# Mutating a minibinder against a PaaI family thioesterase

The target is a PaaI family thioesterase from Eubacteriales, possibly just one domain of the protein. The site comprises a strand near its N-terminus, the helix alongside it and neighboring residues.

Target sequence: MTAILLYHIHLLNLRFQSKCDKIYCSLNRMEMTAVKDKELAKEIEEILEDNRQQSERLNCRLNLQLVDCSREEGFVEFAFDVKEWCLNPYNGVHGGAICTLFDTGLGMGAVAITQKMVSTTDISVSFLKPMNGKRYIIRAEYTQIGRRMARSVGKAIDAETGVVCATSMASFVLTESRAKGLQV

Starting 64-residue minibinder: MKLLAQEEKELKNDGKIINVRARLYEDPDGEQDIYLMVEGEDITDSDMDVVMEWLKRFIDRALN

Modelled complex:
Amino acid sequence: MTAILLYHIHLLNLRFQSKCDKIYCSLNRMEMTAVKDKELAKEIEEILEDNRQQSERLNCRLNLQLVDCSREEGFVEFAFDVKEWCLNPYNGVHGGAICTLFDTGLGMGAVAITQKMVSTTDISVSFLKPMNGKRYIIRAEYTQIGRRMARSVGKAIDAETGVVCATSMASFVLTESRAKGLQV
Amino acid sequence: MKLLAQEEKELKNDGKIINVRARLYEDPDGEQDIYLMVEGEDITDSDMDVVMEWLKRFIDRALN
Repeated sequence: MTAILLYHIHLLNLRFQSKCDKIYCSLNRMEMTAVKDKELAKEIEEILEDNRQQSERLNCRLNLQLVDCSREEGFVEFAFDVKEWCLNPYNGVHGGAICTLFDTGLGMGAVAITQKMVSTTDISVSFLKPMNGKRYIIRAEYTQIGRRMARSVGKAIDAETGVVCATSMASFVLTESRAKGLQV
Repeated sequence: MKLLAQEEKELKNDGKIINVRARLYEDPDGEQDIYLMVEGEDITDSDMDVVMEWLKRFIDRALN
């Protein structure tokens, strides 16, 4: 079975006696995922790479990482490592940041699955429990994909406890690429 | 993020082909991250040893 394994490796900026020590320490900060859908994963990873080129924008600052995806099952899952700038005064993820996580995650999944430009037409979020953890899975499921619209539901799941802390519903208008190719 | 280095390679182990791609980024705060994609059939721990050895050399080349 052909698989794609995705690794996100934080290089620790530590001063050591040798280059070997530096490399070894950096590799200990490695996060790995195996994804179900190889071709969809490649498409999503290119969207994430494009985000990385625009470092001041929300998509890059959120720095969502692909966890799993399947075009056949109609889902995409991202991981979010909580950032200080996202916190509310009580050290939970700010409600506005949660909305942004859903808009970004569900939107990127829609782009990848449909291969079209998307714009959010509506988004609703239900805040069920405080998001006080360090890492969350944003799971997007696409309940309907039409020619001009996509409809989706989302969950924000504490990666350590498995608790669903928020849910979302969102719809996107789909627009064909211009003559210059598919744009995101 | 600023892309500092990128390499793709076809590795071989036990008659198996393993495709790897690594991208090294630096954010405005100077923190560095690598995004590694590994593609192959029935990837084993032995295969990953080969991948990780290549990755160490990639890191060495990219940071020197």

All structures here are modeled, and every effect on binding is a prediction rather than a measurement.

The binder's third strand, residues 32 to 39, pairs with the target strand through backbone hydrogen bonds. Side chains alternate between the faces of a strand, so the even positions mainly meet the target's hydrophobic Leu5, Tyr7, Ile9 and Leu11, while the odd positions meet a more polar surface around its His8 and helix. Each mutant is built on and compared with the incumbent, the best design so far.

1. R21K+I59N. Binder Arg21, on the second strand, forms a salt bridge with target Glu46, and Ile59, on the binder's helix, rests against target Ile23. Predicted affinity is lower than for the starting design, which stays. The mutant cannot be placed reliably on the target. A polar asparagine may suit a hydrophobic contact poorly, but the lysine could also contribute.

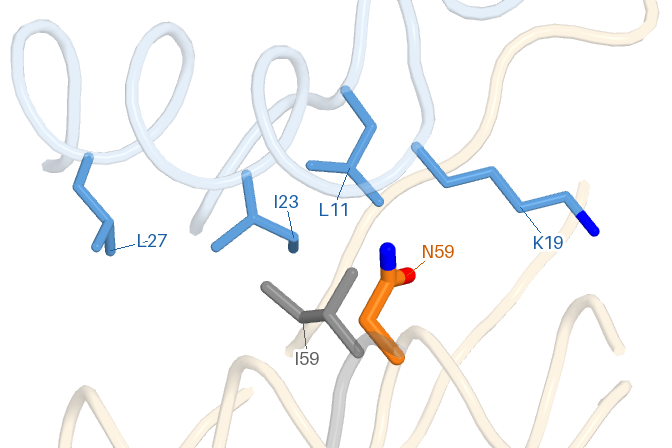
I59N near target Leu11, Lys19, Ile23 and Leu27, with the old side chain gray, the new one orange and target residues blue. Each close-up shows one of several predicted models, with close polar atoms joined by dashes; the text follows the consensus of the predictions, so the two can differ.

2. Y35Q+G40I. Binder Tyr35 hydrogen-bonds to target His8 and Asn63 and lies against His8 and Arg52. Gly40, in the loop after the binder's pairing strand, makes a backbone hydrogen bond with target Ala3. The mutant scores below the incumbent, and its binding geometry is uncertain. Losing the aromatic ring or the flexibility of glycine could each be responsible.

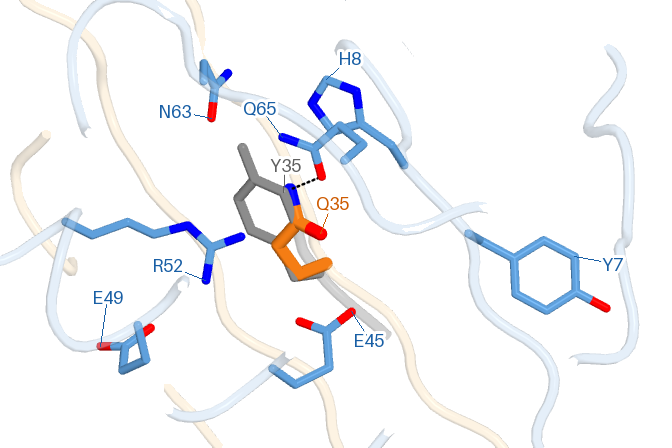
Y35Q with target His8, Arg52 and Asn63 among its neighbors.

3. M1Y+I34F. Binder Met1 touches target Arg52 and hydrogen-bonds to its backbone, while binder Ile34 pairs with target Ile9 and contacts Ile9 and Leu11. The calculation disfavors the combination. Tyr1 reaches target Cys60 and Asn63, and Phe34 trades Leu11 for Tyr7 and Ile23, but binder Arg21 and Arg23 lose their salt bridges to target Glu46. The larger rings may shift the binder away from useful contacts.

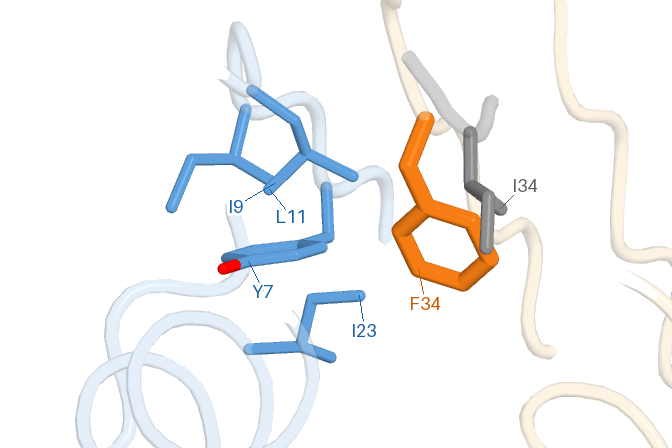
I34F among target Tyr7, Ile9, Leu11 and Ile23.

4. Q32L+I34A. Binder Gln32 pairs with and leans on target Leu11, next to Ile34 and its contacts with target Ile9 and Leu11. Predicted affinity is higher, and this mutant becomes the incumbent. Backbone pairing survives, with Leu32 against Leu11 and Ala34 against Ile9. Binder Leu36 now reaches Ile9, and binder Ile59 switches from target Ile23 to Leu11. Redistributing hydrophobic bulk may let this face fit better, though neither mutation is tested alone.

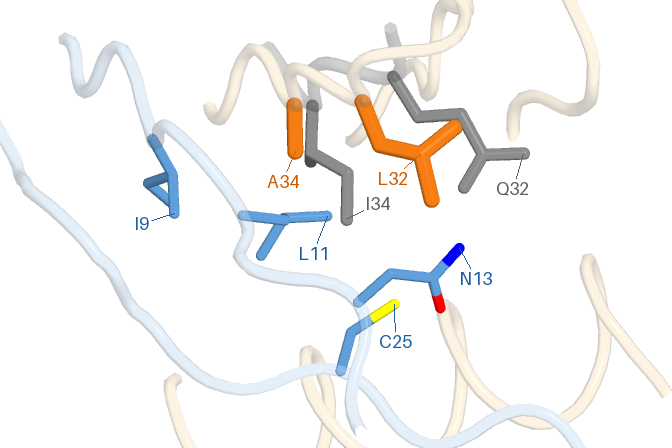
Q32L+I34A near target Ile9, Leu11, Asn13 and Cys25.

5. D33E+A34E. Binder Asp33 hydrogen-bonds to target His8 and His10, and Ala34 sits against target Ile9. The pair is predicted to impair binding severely, and no dependable complex emerges. Burying a charge at position 34 is a plausible cause, although the longer side chain at 33 may share the blame.

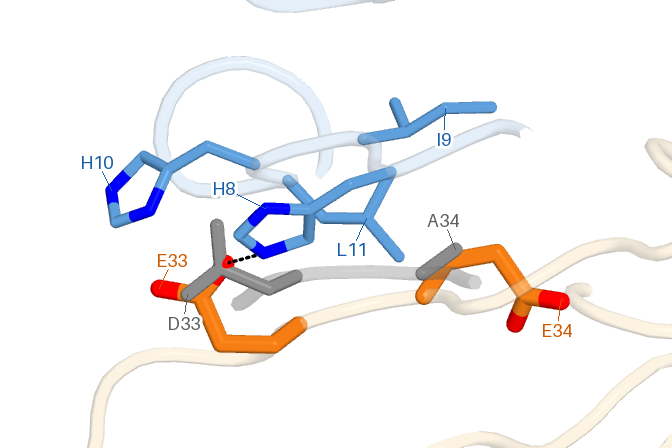
D33E+A34E opposite target His8, Ile9, His10 and Leu11.

6. Y35D. This mutation replaces only the binder tyrosine that contacts target His8, Arg52 and Asn63. The mutant scores far below the incumbent and has no trustworthy docking arrangement. Aspartate could in principle attract the arginine, but it probably cannot replace the ring's reach and broad surface.

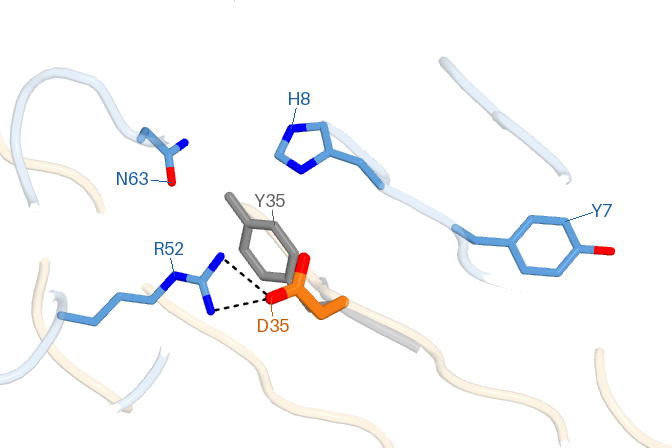
Y35D beside target Tyr7, His8, Arg52 and Asn63.

7. M1Y+Y25L. Binder Met1 and Tyr25 both touch target Arg52, and Tyr25, on the second strand, also hydrogen-bonds to target Glu49. Predicted affinity is much lower. The model is too uncertain to show new contacts. Leucine cannot make the side-chain hydrogen bond, but M1Y also appears in disfavored mutant 3, so either mutation could matter.

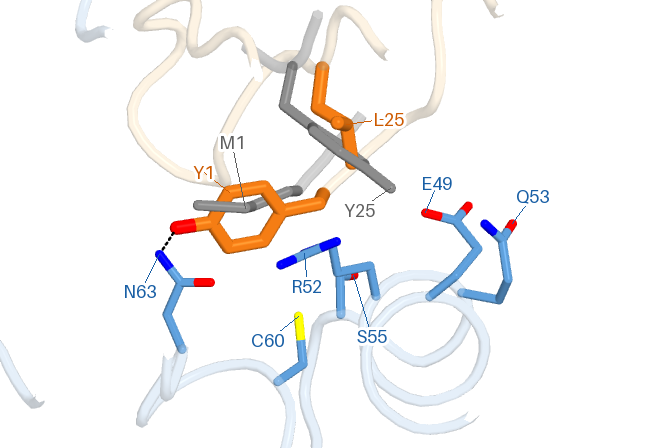
M1Y+Y25L near target Glu49, Arg52, Gln53 and Asn63.

8. G40Y. In the incumbent, binder Gly40 only grazes the target's N-terminal residues. The mutation is strongly disfavored by the calculation. Tyr40 makes a backbone hydrogen bond with target Ala3 and lies against Ala3, Ile4 and Leu5, while binder Leu36 loses target Ile9. These contacts do not explain so large a drop; perhaps the loop needs a conformation that glycine adopts more easily.

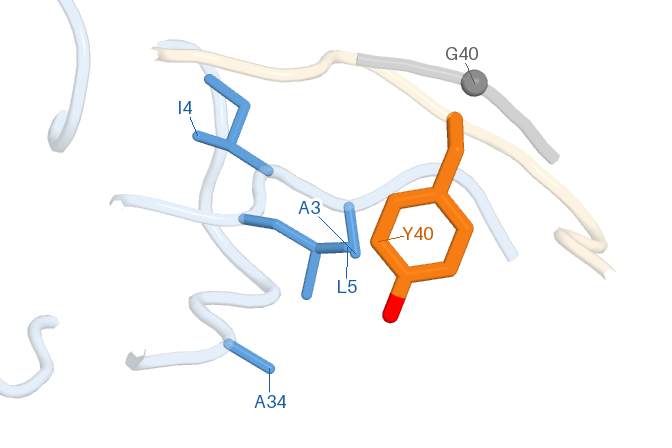
G40Y alongside target Ala3, Ile4 and Leu5.

9. P28E. Binder Pro28 lies in the loop before the pairing strand and has no lasting contact with the target. The change is predicted to improve binding and is carried forward. Glu28 sits near target Glu56, a like charge that would not explain a gain. However, binder Met1 adds a backbone hydrogen bond to target Ser55, and Arg21 adds a salt bridge to target Glu49. Removing proline may let the loop and its neighbors settle better.

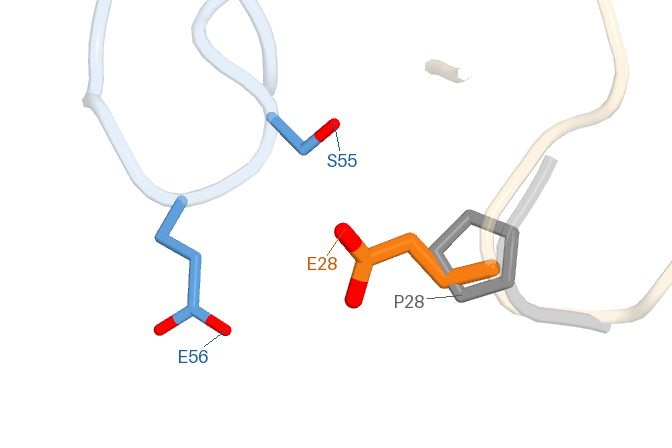
P28E near target Ser55 and Glu56.

10. Y25E. Binder Tyr25 now simply rests on target Arg52. Predicted affinity is essentially unchanged, so the incumbent stays. Glu25 hydrogen-bonds to target Asn63 and binder Arg23 to target Gln65, while binder Met1 loses its hydrogen bonds to Arg52 and Ser55. The gains and losses may cancel.

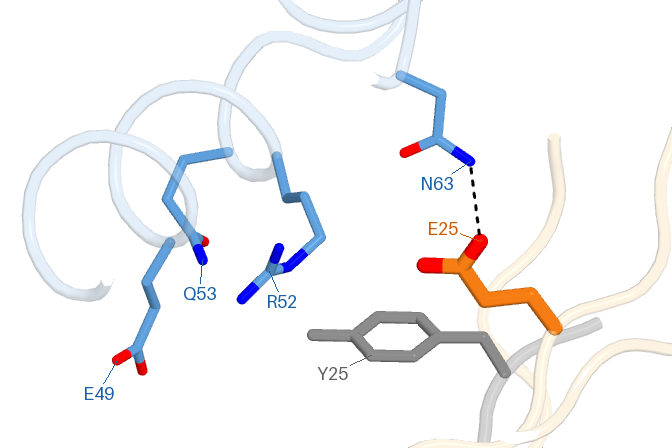
Y25E among target Glu49, Arg52, Gln53 and Asn63.

11. D29E+K56Q. Neither Asp29, in a binder loop, nor Lys56, on its helix, consistently touches the target in the incumbent. The mutant scores about level and is not kept. Glu29 remains out of contact, while Gln56 hydrogen-bonds to the backbone of target Cys25. Such a bond may add little because it replaces one with water.

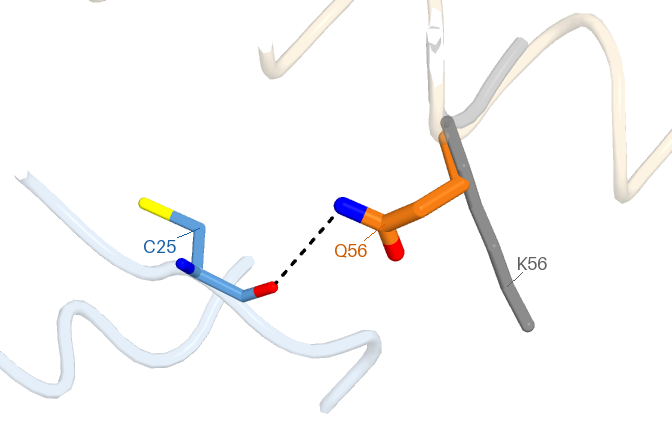
K56Q beside target Cys25.

12. Y35T. Binder Tyr35 still engages target His8, Arg52 and Asn63. Threonine is predicted to impair binding greatly, leaving the binder without a reliable placement. It suits strands and retains a hydroxyl, but is probably too short to span these partners. Together with the aspartate and glutamine mutants, this suggests that polarity alone cannot stand in for tyrosine.

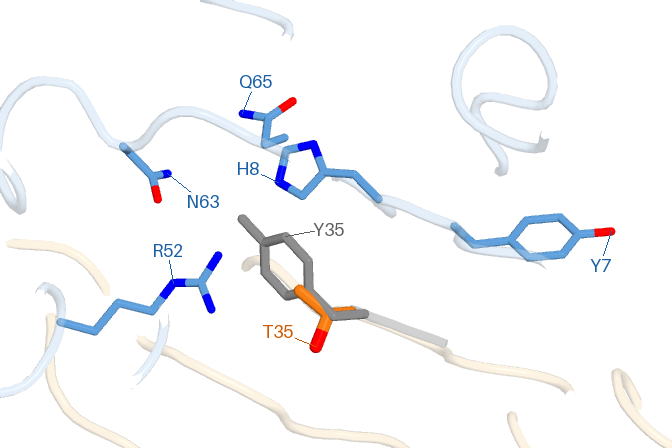
Y35T with target His8, Arg52, Asn63 and Gln65.

13. A5G+D33S. Binder Ala5, on the first strand, makes no persistent target contact, whereas Asp33 hydrogen-bonds to target His8 and His10. This mutant scores above the incumbent and replaces it. Gly5 stays out of contact, Ser33 only brushes target His8, Ile9 and His10, and binder Arg21 loses its bridge to target Glu49. The contacts do not account for the gain. Serine may cost less to shield from water than aspartate, but its effect cannot be separated from that of A5G.

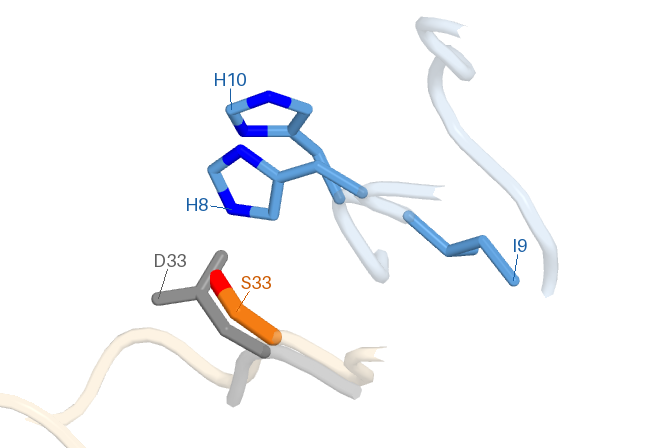
D33S opposite target His8, Ile9 and His10.

14. L63I. Binder Leu63, at the end of the helix, lies against target Ile23. Predicted affinity is far lower. Ile63 keeps that contact, while binder Val38 loses its side-chain contact with target Leu5. So small a difference leaves the size of the drop unexplained, though isoleucine branches close to the backbone and may sit less comfortably in the helix.

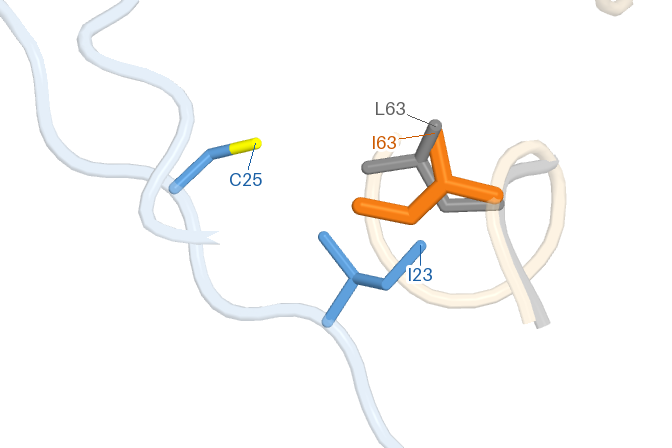
L63I near target Ile23 and Cys25.

15. E28P+A34I. Both mutations restore starting residues. Binder Glu28 now hydrogen-bonds to target Ser55, and Ala34 pairs with and touches target Ile9. The calculation strongly disfavors the reversal. Pro28 loses the Ser55 bond, and Ile34 keeps its backbone pairing but leans on target Leu11. Despite some new contacts elsewhere, the side chains of binder Leu36 and Val38 lose target Ile9 and Leu5, respectively. Bulk at 34 may disturb this face, the proline may constrain the loop, or both.

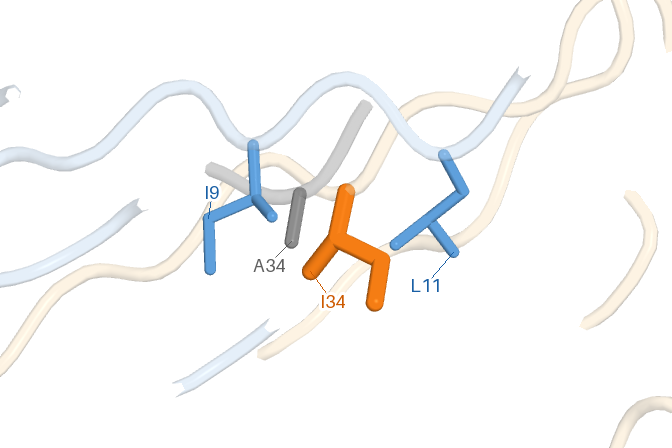
A34I beside target Ile9 and Leu11.

The best design is mutant 13, which carries A5G+P28E+Q32L+D33S+I34A. Its predicted affinity is far higher than that of the start, and its interface is modeled with confidence.

Final sequence: MKLLGQEEKELKNDGKIINVRARLYEDEDGELSAYLMVEGEDITDSDMDVVMEWLKRFIDRALN

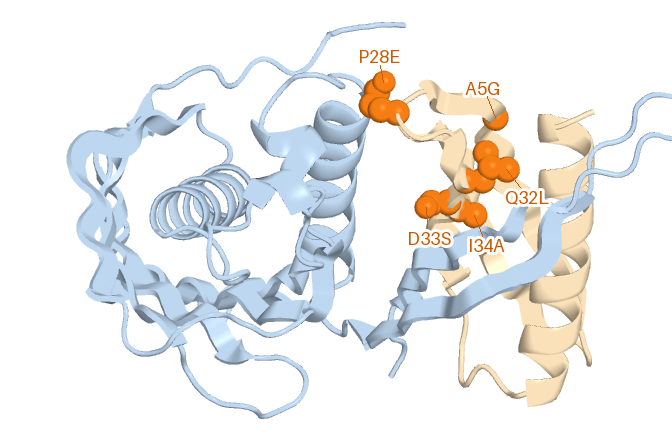
The final complex, with the target pale blue, the binder pale orange and side chains that differ from the start as orange spheres.

The predictions favor a binder that pairs a strand with target Leu5 to Leu11 and covers the hydrophobic face with well-fitted side chains: Leu32, a small Ala34, Leu36 and Val38, supported by Ile59 and Leu63 on the helix. On the other face, binder Tyr35 is the clearest requirement, offering a ring and a hydroxyl to target His8, Arg52 and Asn63. Binder Arg21 and Arg23 complement target Glu46 and Glu49, while binder Met37 and Glu39, both untested, meet the helix around target Lys42.

The calculations also favor glutamate over proline at binder position 28, accept serine at 33 and tolerate glutamate at 25. They argue against short polar replacements for Tyr35, bulk at Gly40 and isoleucine at 63. On the weaker evidence of paired mutations, they also disfavor large or charged residues at 34, tyrosine at 1 and asparagine at 59. Added contacts alone are a poor guide to predicted binding at this site.